# Reshaping a nanobody against a KTSC domain-containing protein

The target is a KTSC domain-containing protein from Candidatus Berkelbacteria, possibly a single domain of it. The site lies mostly on β-strands and mixes hydrophobic, polar and charged side chains.

Target sequence: MEETKQEVGERIRVLASFAPHKILIHFFNWRNRNYRVDTANLFHIEKSNNRSFYHFAVSAAGNDYQIVFNPTTLEWYLRDIVNR

Starting nanobody (VHH): QVQLQESGGGLVAAGGSLRLSCAASGNIFGIMTMGWYRQAPGKERELVASITRNGFTNYADSVKGRFTISRDNAKNTVYLAMASLKPEDTAVYYCAAQKGERVNGQLVADLGYDYWGQGTQVTVSS

Here is the predicted structure of the unmutated complex.
């Protein structure tokens, strides 16, 4: 039951659905592998220099990921992984 | 519904320490993020610290390095260890919880907190 943390910082592809005031995350692709998201919550909006970054805590395949969305550029990044 | 009960507040001298606890009870399935907010007289309620179910944390700049949030998922309890307390930390501290909903087999939570405790007073004397 040892947890390990891994900082990444890589751009990823994300399949998401957008509705007013709601972002649903279905899959993310990282290093040519698809991860089906089991849980997701938007837990923080970071604001810096007229930029906003939406931070999501997601789980997939028994691991936990922090992914970040930039709504201005529509880019997604994998920030951190917590392996179980 | 979800009930949140804070404890651990009180009067402490500047430089001192306190540990706040918040226990969640009721229909607690799906709680994703828990956190602490504070409100001083005449000021707006502000985020102090939050922690997701999977352990990701966020802190207000004013408390970084002095406060530590932690979570015991088995007890559905979140803790705020406060050290090097300053008179500026004087406030009512509120526990808050973000609950997810199931959408197409996923547990999903939006930004925002659905449940709030009644608050616990922290007073730091100079």
């Amino acid at each position: 039951m040892e947890e390990t943390k891994q900082e990444v910082g890589e751009r990823i592809r994300v399949l998401a659905s957008f509705a007013p005031h709601k972002i649903l995350i279905h899959f993310f692709n990282w290093r040519n592998r698809n991860y089906r998201v089991d849980t997701a919550n938007l837990f923080h909006i970071e604001k810096s220099n007229n930029r906003s970054f939406y931070h999501f805590a997601v789980s997939a395949a028994g691991n936990d990921y922090q992914i970040v969305f930039n709504p201005t550029t529509l880019e997604w990044y994998l920030r951190d992984i917590v392996n179980r | 519904q979800v009930q949140l009960q804070e404890s651990g507040g009180g009067l402490v001298a500047a430089g001192g320490s306190l540990r706040l606890s918040c226990a969640a009870s009721g229909n607690i399935f799906g709680i994703m993020t828990m956190g602490w907010y504070r409100q001083a007289p005449g000021k707006e309620r502000e985020l102090v610290a939050s922690i997701t179910r999977n352990g990701f944390t966020n802190y207000a700049d004013s408390v970084k390095g002095r406060f530590t949030i932690s979570r015991d998922n088995a007890k559905n309890t979140v803790y705020l260890a406060m050290a090097s307390l300053k008179p500026e930390d004087t406030a009512v501290y509120y526990c808050a919880a973000q609950k997810g909903e199931r959408v197409n087999g996923q547990l999903v939570a939006d930004l925002g907190y659905d449940y709030w405790g009644q608050g616990t007073q922290v007073t730091v004397s100079s």

Numbering runs sequentially along each chain, without an antibody scheme. All structures and effects on binding are computed, not measured, and may be mistaken.

Initially, the binder's CDR1 meets target Asn41, CDR2 lies near target Phe43 and Ala57, and CDR3 spans target Lys22, Leu24 and residues 37 to 45. Each variant is built on and compared with the incumbent, the best design so far.

## Serine in place of Asp110

Serine in place of CDR3's Asp110 is expected to help, and becomes part of the incumbent. The aspartate formed a salt bridge with target Lys22, whereas serine only grazes target His21. Binder Leu111 leaves target Phe43 and Ile45 and makes a backbone hydrogen bond with His21, a rearrangement that may outweigh the lost charge pair.

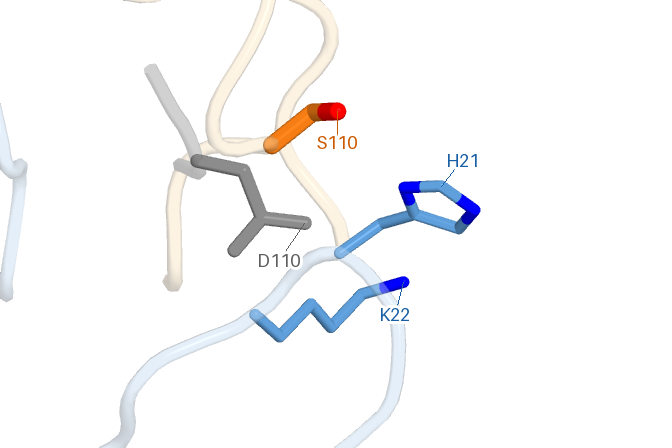
Serine in place of Asp110 near target His21 and Lys22, with the old side chain gray, the new one orange and target residues blue. In every panel, a dashed line is a polar contact in that particular model; some don't hold up in repeat predictions, and the text doesn't count them.

## Isoleucine in place of Ala109

Isoleucine in place of Ala109, in CDR3, is expected to hurt badly. Alanine touched target Asn41 and bonded backbone to backbone with target Ala40. The variant cannot be placed reliably, so the cause is unclear.

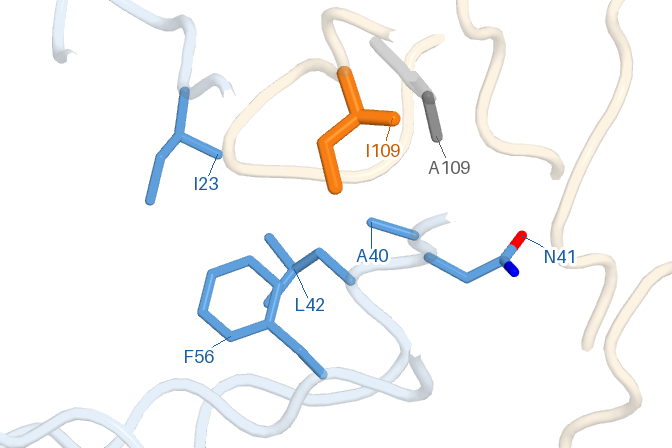
Isoleucine in place of Ala109, with target Ile23, Ala40, Asn41, Leu42 and Phe56.

## Tyrosine in place of Val108, isoleucine in place of Ala109

Combining tyrosine at 108 with isoleucine at 109 is expected to help, and both are kept. The pose shifts. Valine reached target Lys22 and Leu24, and the broader tyrosine also covers Ser17, Ala19 and Ile23. Binder Ile109 trades the backbone bond to target Ala40 for one to Ile23, nestling against target Ile23, Ala40, Asn41 and Phe56. Since isoleucine alone fared poorly, it apparently depends on its aromatic neighbor.

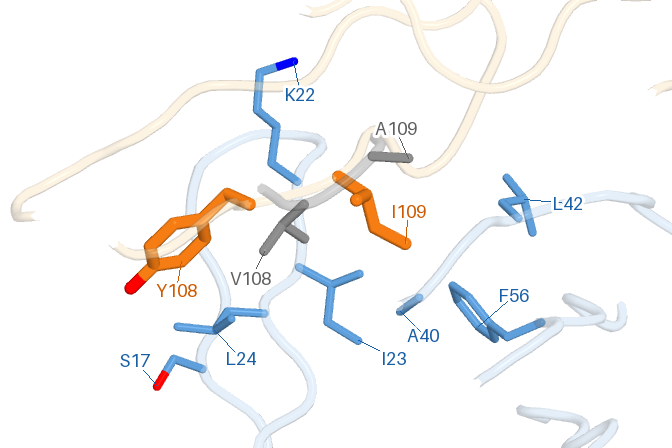
Tyr108 and Ile109 near target Lys22, Ile23, Leu24 and Phe56, with the old binder laid onto the new pose.

## Glutamate in place of Gly112

With glutamate in place of CDR3's Gly112, the change is expected to hurt. Both residues only skim target Leu42 and Ile45, so the added charge finds no partner. The salt bridge to target Lys22 passes from binder Asp114 to Glu101, suggesting a disturbed loop.

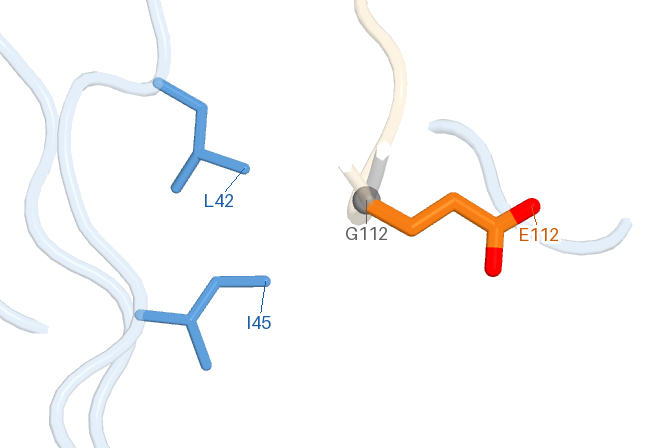
Glutamate in place of Gly112 beside target Leu42 and Ile45.

## Phenylalanine in place of Thr52

Phenylalanine in place of Thr52, in CDR2, is expected to hurt considerably. The ring adds target Phe43 and Ala57 to threonine's contact with Asn41. However, binder Thr33 and Ser50 lose their hydrogen bonds to the backbone of target Leu42 and Phe43, so the extra bulk may pry them off that strand.

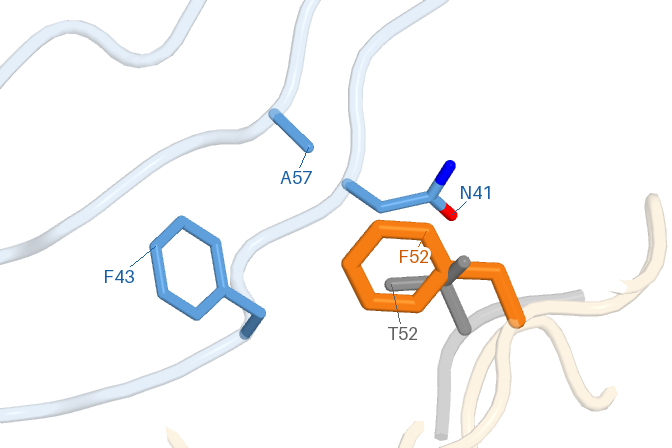
Phenylalanine in place of Thr52, with target Asn41, Phe43 and Ala57.

## Proline in place of Glu101, asparagine in place of Asp114

Proline at 101 with asparagine at 114 is expected to hurt severely. These CDR3 acids both attended target Lys22, Glu101 by contact and Asp114 by a salt bridge. No dependable pose emerges, and either the lost charges or proline's rigid backbone could be responsible.

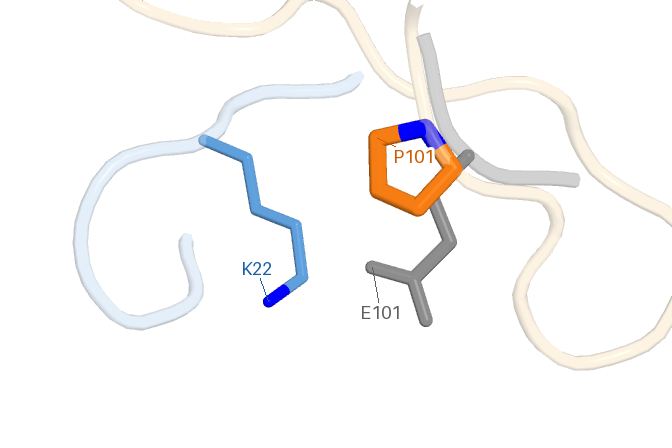
Proline in place of Glu101 near target Lys22.

## Glutamate in place of Met32, phenylalanine in place of Ser110

Glutamate at 32 in CDR1, together with phenylalanine at 110, is expected to hurt greatly. Methionine only brushed target Ala40 and Asn41, and serine His21, Lys22 and Leu42. The new binding mode is uncertain, so neither substitution can be singled out.

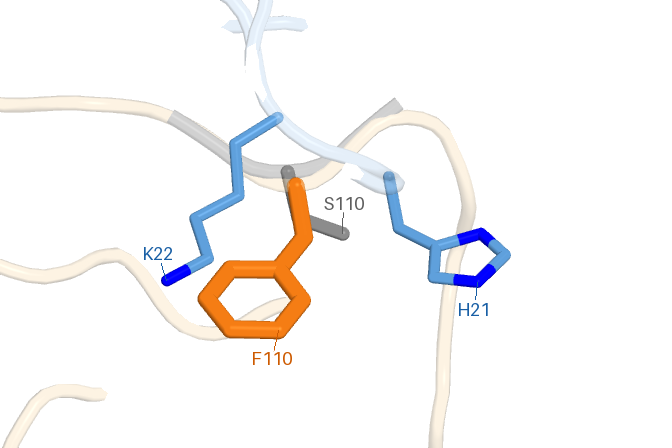
Phenylalanine in place of Ser110 near target His21 and Lys22.

## Threonine in place of Gly112

Threonine in place of Gly112 is expected to hurt. Contact with target Leu42 and Ile45 stays marginal, and target Lys22 again switches from binder Asp114 to Glu101. A neutral side chain has the same effect as glutamate, which hints that this version of the loop benefits from glycine's flexibility.

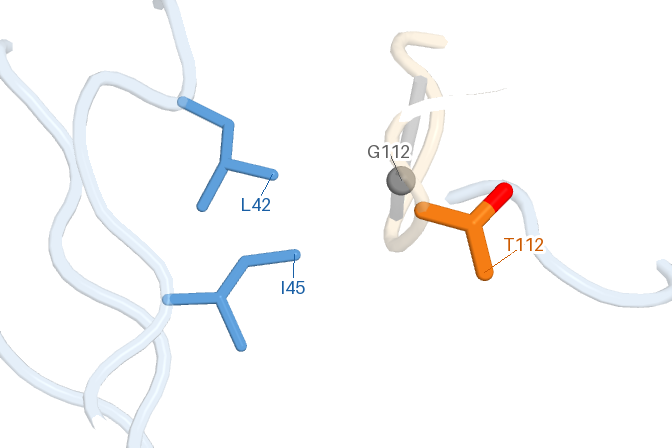
Threonine in place of Gly112 beside target Leu42 and Ile45.

## Isoleucine in place of Phe56

Isoleucine in place of the binder's Phe56, in CDR2, is expected to hurt substantially. The ring rested against target Phe43, Ala57 and Gln66, while isoleucine meets only target Asp64. Hydrophobicity alone seems insufficient where a flat ring can cover the surface.

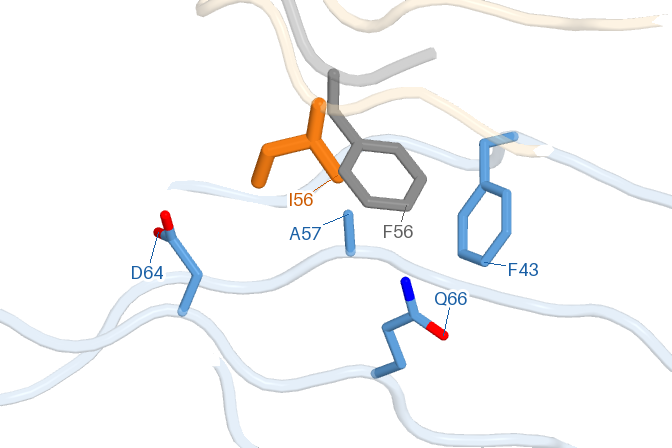
Isoleucine in place of binder Phe56, with target Phe43, Ala57, Asp64 and Gln66.

## Tryptophan in place of Tyr113

Tryptophan in place of CDR3's Tyr113 is expected to help, and joins the incumbent. Tyrosine made glancing contact with target Phe43, and tryptophan does the same with Ile45. Such faint contacts do not explain the gain.

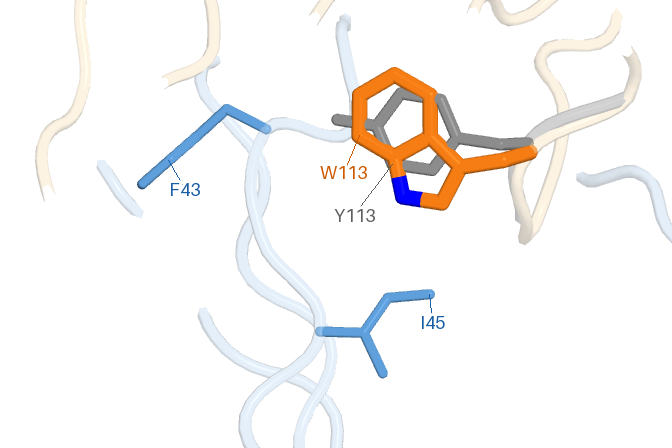
Tryptophan in place of Tyr113 near target Phe43 and Ile45.

## Isoleucine in place of Asn58, tryptophan in place of Leu107

Pairing isoleucine at 58 in CDR2 with tryptophan at 107 in CDR3 is expected to hurt markedly. Position 58 still leans on target Phe43, and 107 still only grazes target Ile23 and Leu24. The added hydrophobic bulk finds no new partners, but the contacts leave the large loss unexplained.

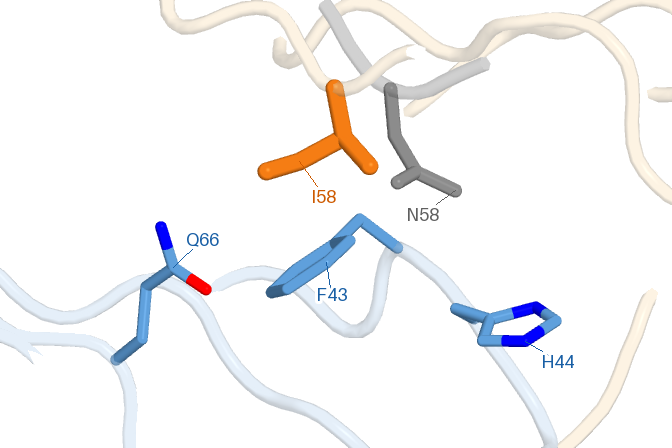
Isoleucine in place of Asn58, with target Phe43, His44 and Gln66.

## Serine in place of Thr33

Serine in place of CDR1's Thr33 is expected to hurt. It keeps the hydrogen bond to the backbone of target Leu42 and adds one to Asn41. The contacts offer no reason for the loss, although threonine's methyl group may help hold the hydroxyl in position.

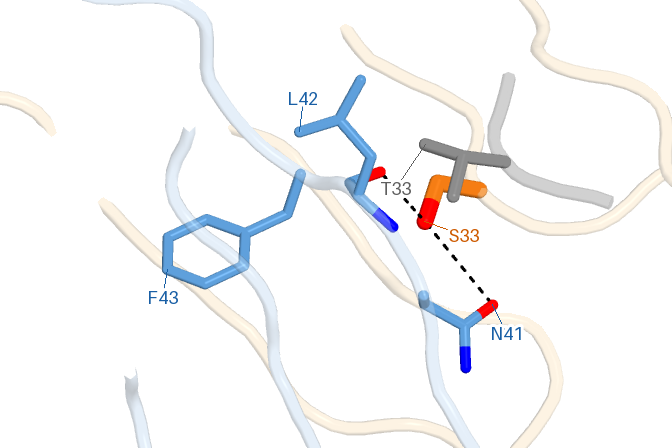
Serine in place of Thr33, with target Asn41, Leu42 and Phe43.

## Aspartate in place of Ile109

Aspartate in place of Ile109 is expected to hurt heavily. Isoleucine sat among target Ile23, Ala40, Asn41 and Phe56, and without it no trustworthy pose is found. Stripping water from a carboxylate in this largely nonpolar pocket would probably be costly.

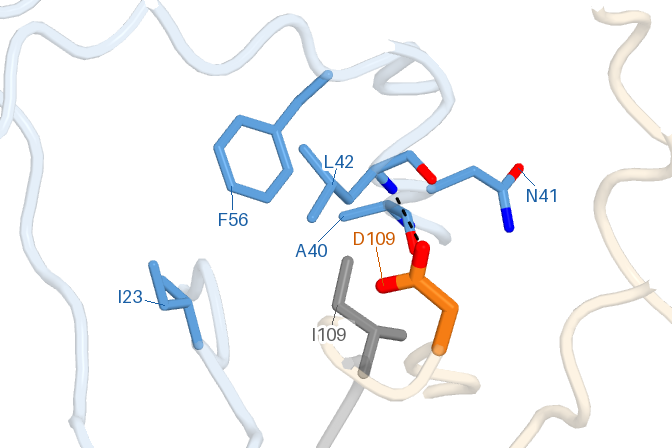
Aspartate in place of Ile109, with target Ile23, Ala40, Asn41, Leu42 and Phe56.

## Serine in place of Tyr108

Shrinking the side chain, with serine in place of Tyr108, is expected to hurt sharply. Serine retains target Leu24 but gives up Ser17, Ala19, Lys22 and Ile23. Binder Gln106 gains a hydrogen bond to target His26, which apparently cannot replace the ring's coverage.

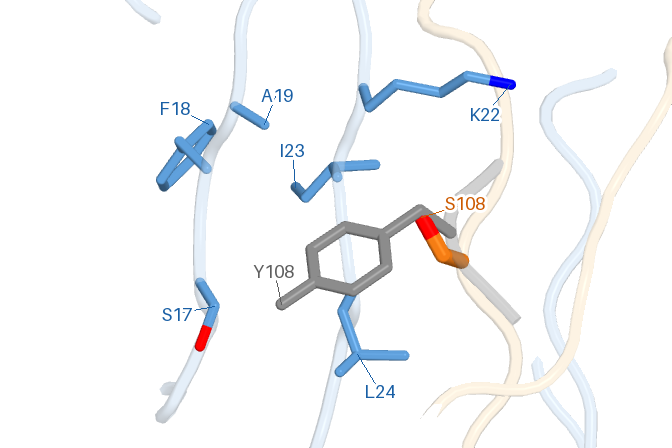
Serine in place of Tyr108, with target Ser17, Ala19, Lys22, Ile23 and Leu24.

## Histidine in place of Asn58, glutamate in place of Gly112

Histidine at 58 with glutamate at 112 is expected to help, and both carry forward. Asparagine touched target Phe43, and the histidine ring reaches His44 too. Glu112 now lies against target His21, where glycine only skimmed Leu42 and Ile45. Glutamate alone was unfavorable earlier, but the incumbent has since gained Trp113, so the credit cannot go to histidine alone.

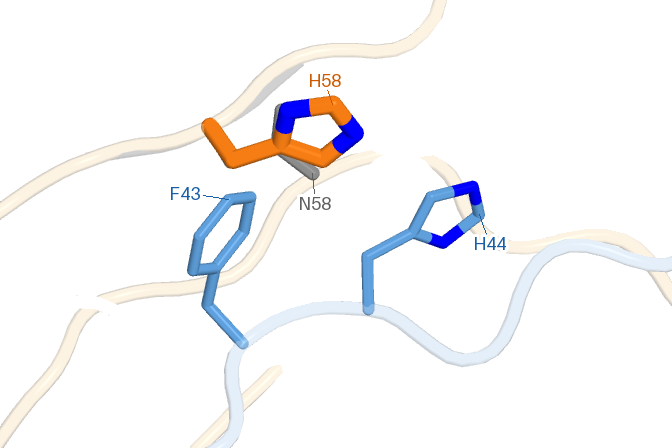
Histidine in place of Asn58 beside target Phe43 and His44.

## Tyrosine in place of Gln98, serine in place of Leu107

In CDR3, tyrosine at 98 plus serine at 107 is expected to hurt a great deal. Tyrosine touches target Asn41 and Leu42 but loses glutamine's hydrogen bond to the Leu42 backbone. Serine reaches target Thr39 and bonds to the Ala40 backbone, where leucine only brushed Ile23 and Leu24. Binder Ile109 loses target Asn41 and binder Leu111 loses target Phe18, suggesting a loosened loop.

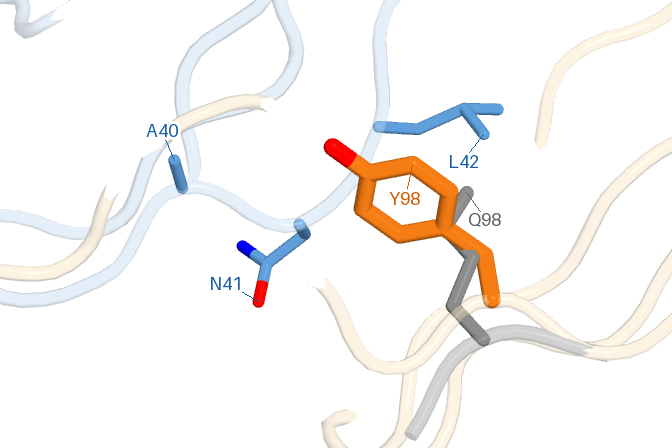
Tyrosine in place of Gln98 near target Ala40, Asn41 and Leu42, with the old binder laid onto the new pose.

## Aspartate in place of Asn54

Aspartate in place of CDR2's Asn54 is expected to make little difference, and the incumbent stands. Both similarly sized side chains hardly reach target Thr39 and Asn41, so the charge probably remains in water.

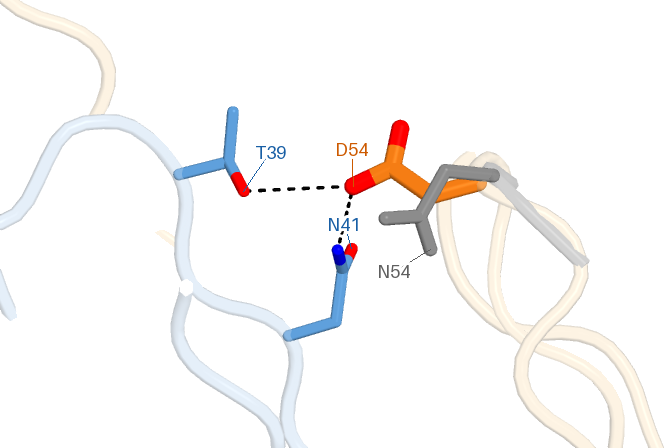
Aspartate in place of Asn54 near target Thr39 and Asn41.

## Valine in place of Tyr108, aspartate in place of Ser110

Restoring valine at 108 and aspartate at 110 is expected to hurt badly. Aspartate turns serine's faint contact with target Lys22 into a salt bridge, but valine keeps only Lys22 from tyrosine's broad footprint. Binder Gln98 also loses its bond to target Leu42. The result fits the importance of the ring, though both substitutions may contribute.

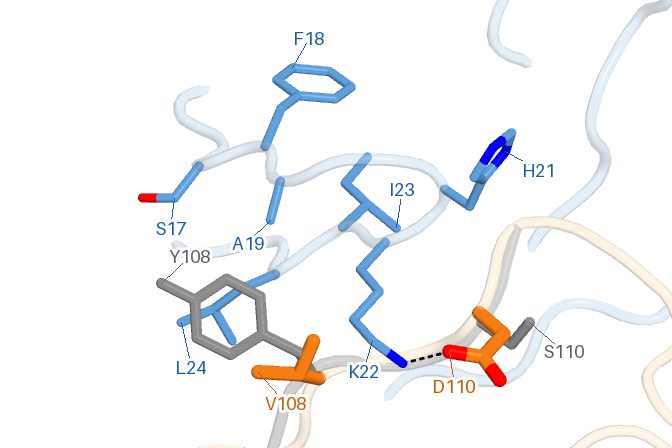
Val108 and Asp110, with target Ser17, Ala19, His21, Lys22, Ile23 and Leu24.

## Arginine in place of Ser50

Arginine in place of CDR2's Ser50 is expected to hurt considerably. It preserves the hydrogen bond to the backbone of target Phe43 and adds contact with Phe43 and His44. Yet binder Gln98 loses its bond to target Leu42, and binder Leu111 leaves target Phe18. The long side chain may displace CDR3.

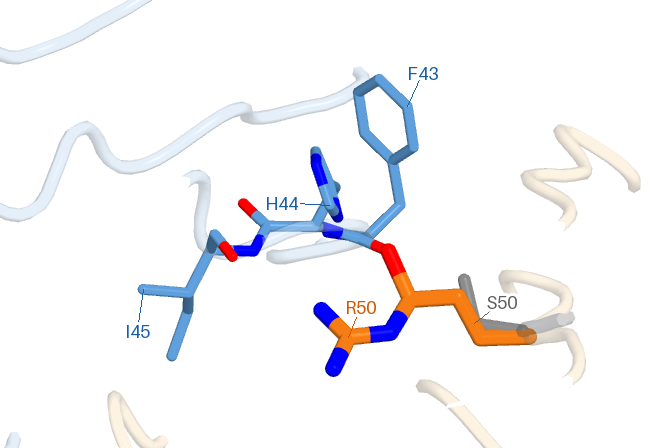
Arginine in place of Ser50, with target Phe43, His44 and Ile45.

## What this target wants

The best design carries His58, Tyr108, Ile109, Ser110, Glu112 and Trp113. It is predicted to bind far better than the starting nanobody, with a confidently modelled interface.

Final nanobody: QVQLQESGGGLVAAGGSLRLSCAASGNIFGIMTMGWYRQAPGKERELVASITRNGFTHYADSVKGRFTISRDNAKNTVYLAMASLKPEDTAVYYCAAQKGERVNGQLYISLEWDYWGQGTQVTVSS

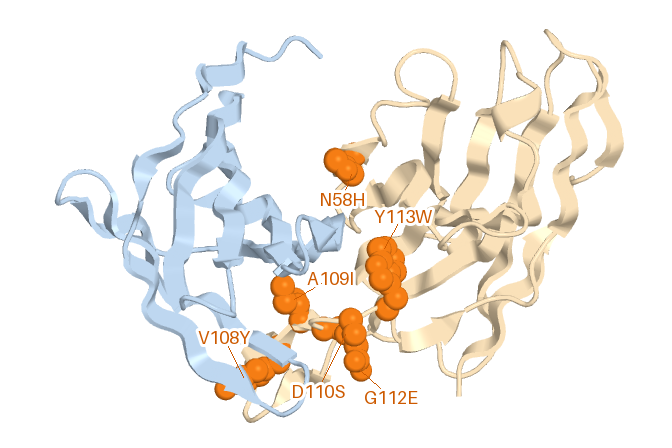
The final complex, with the target pale blue, the binder pale orange and side chains that differ from the start as orange spheres.

The predictions favor a CDR3 that spreads over target residues 17 to 24. It needs a broad aromatic side chain at 108, paired with a hydrophobic one at 109 that reaches target Ile23 and Phe56. Binder Leu111 adds contact with target Phe18, Tyr54 and Phe56, and backbone hydrogen bonds to target His21 and Ile23 secure the loop. Serine is favored at 110 and tryptophan at 113, while glutamate at 112 depends on context.

Along target residues 41 to 44, the predictions favor binder Thr33, Ser50 and Gln98 bonding to the backbone, with the rings of binder Phe56 and His58 against target Phe43. They argue against bulk at binder positions 50 and 52, an acid at 109, losing the ring at 56 or 108, and trading close packing for a salt bridge to target Lys22.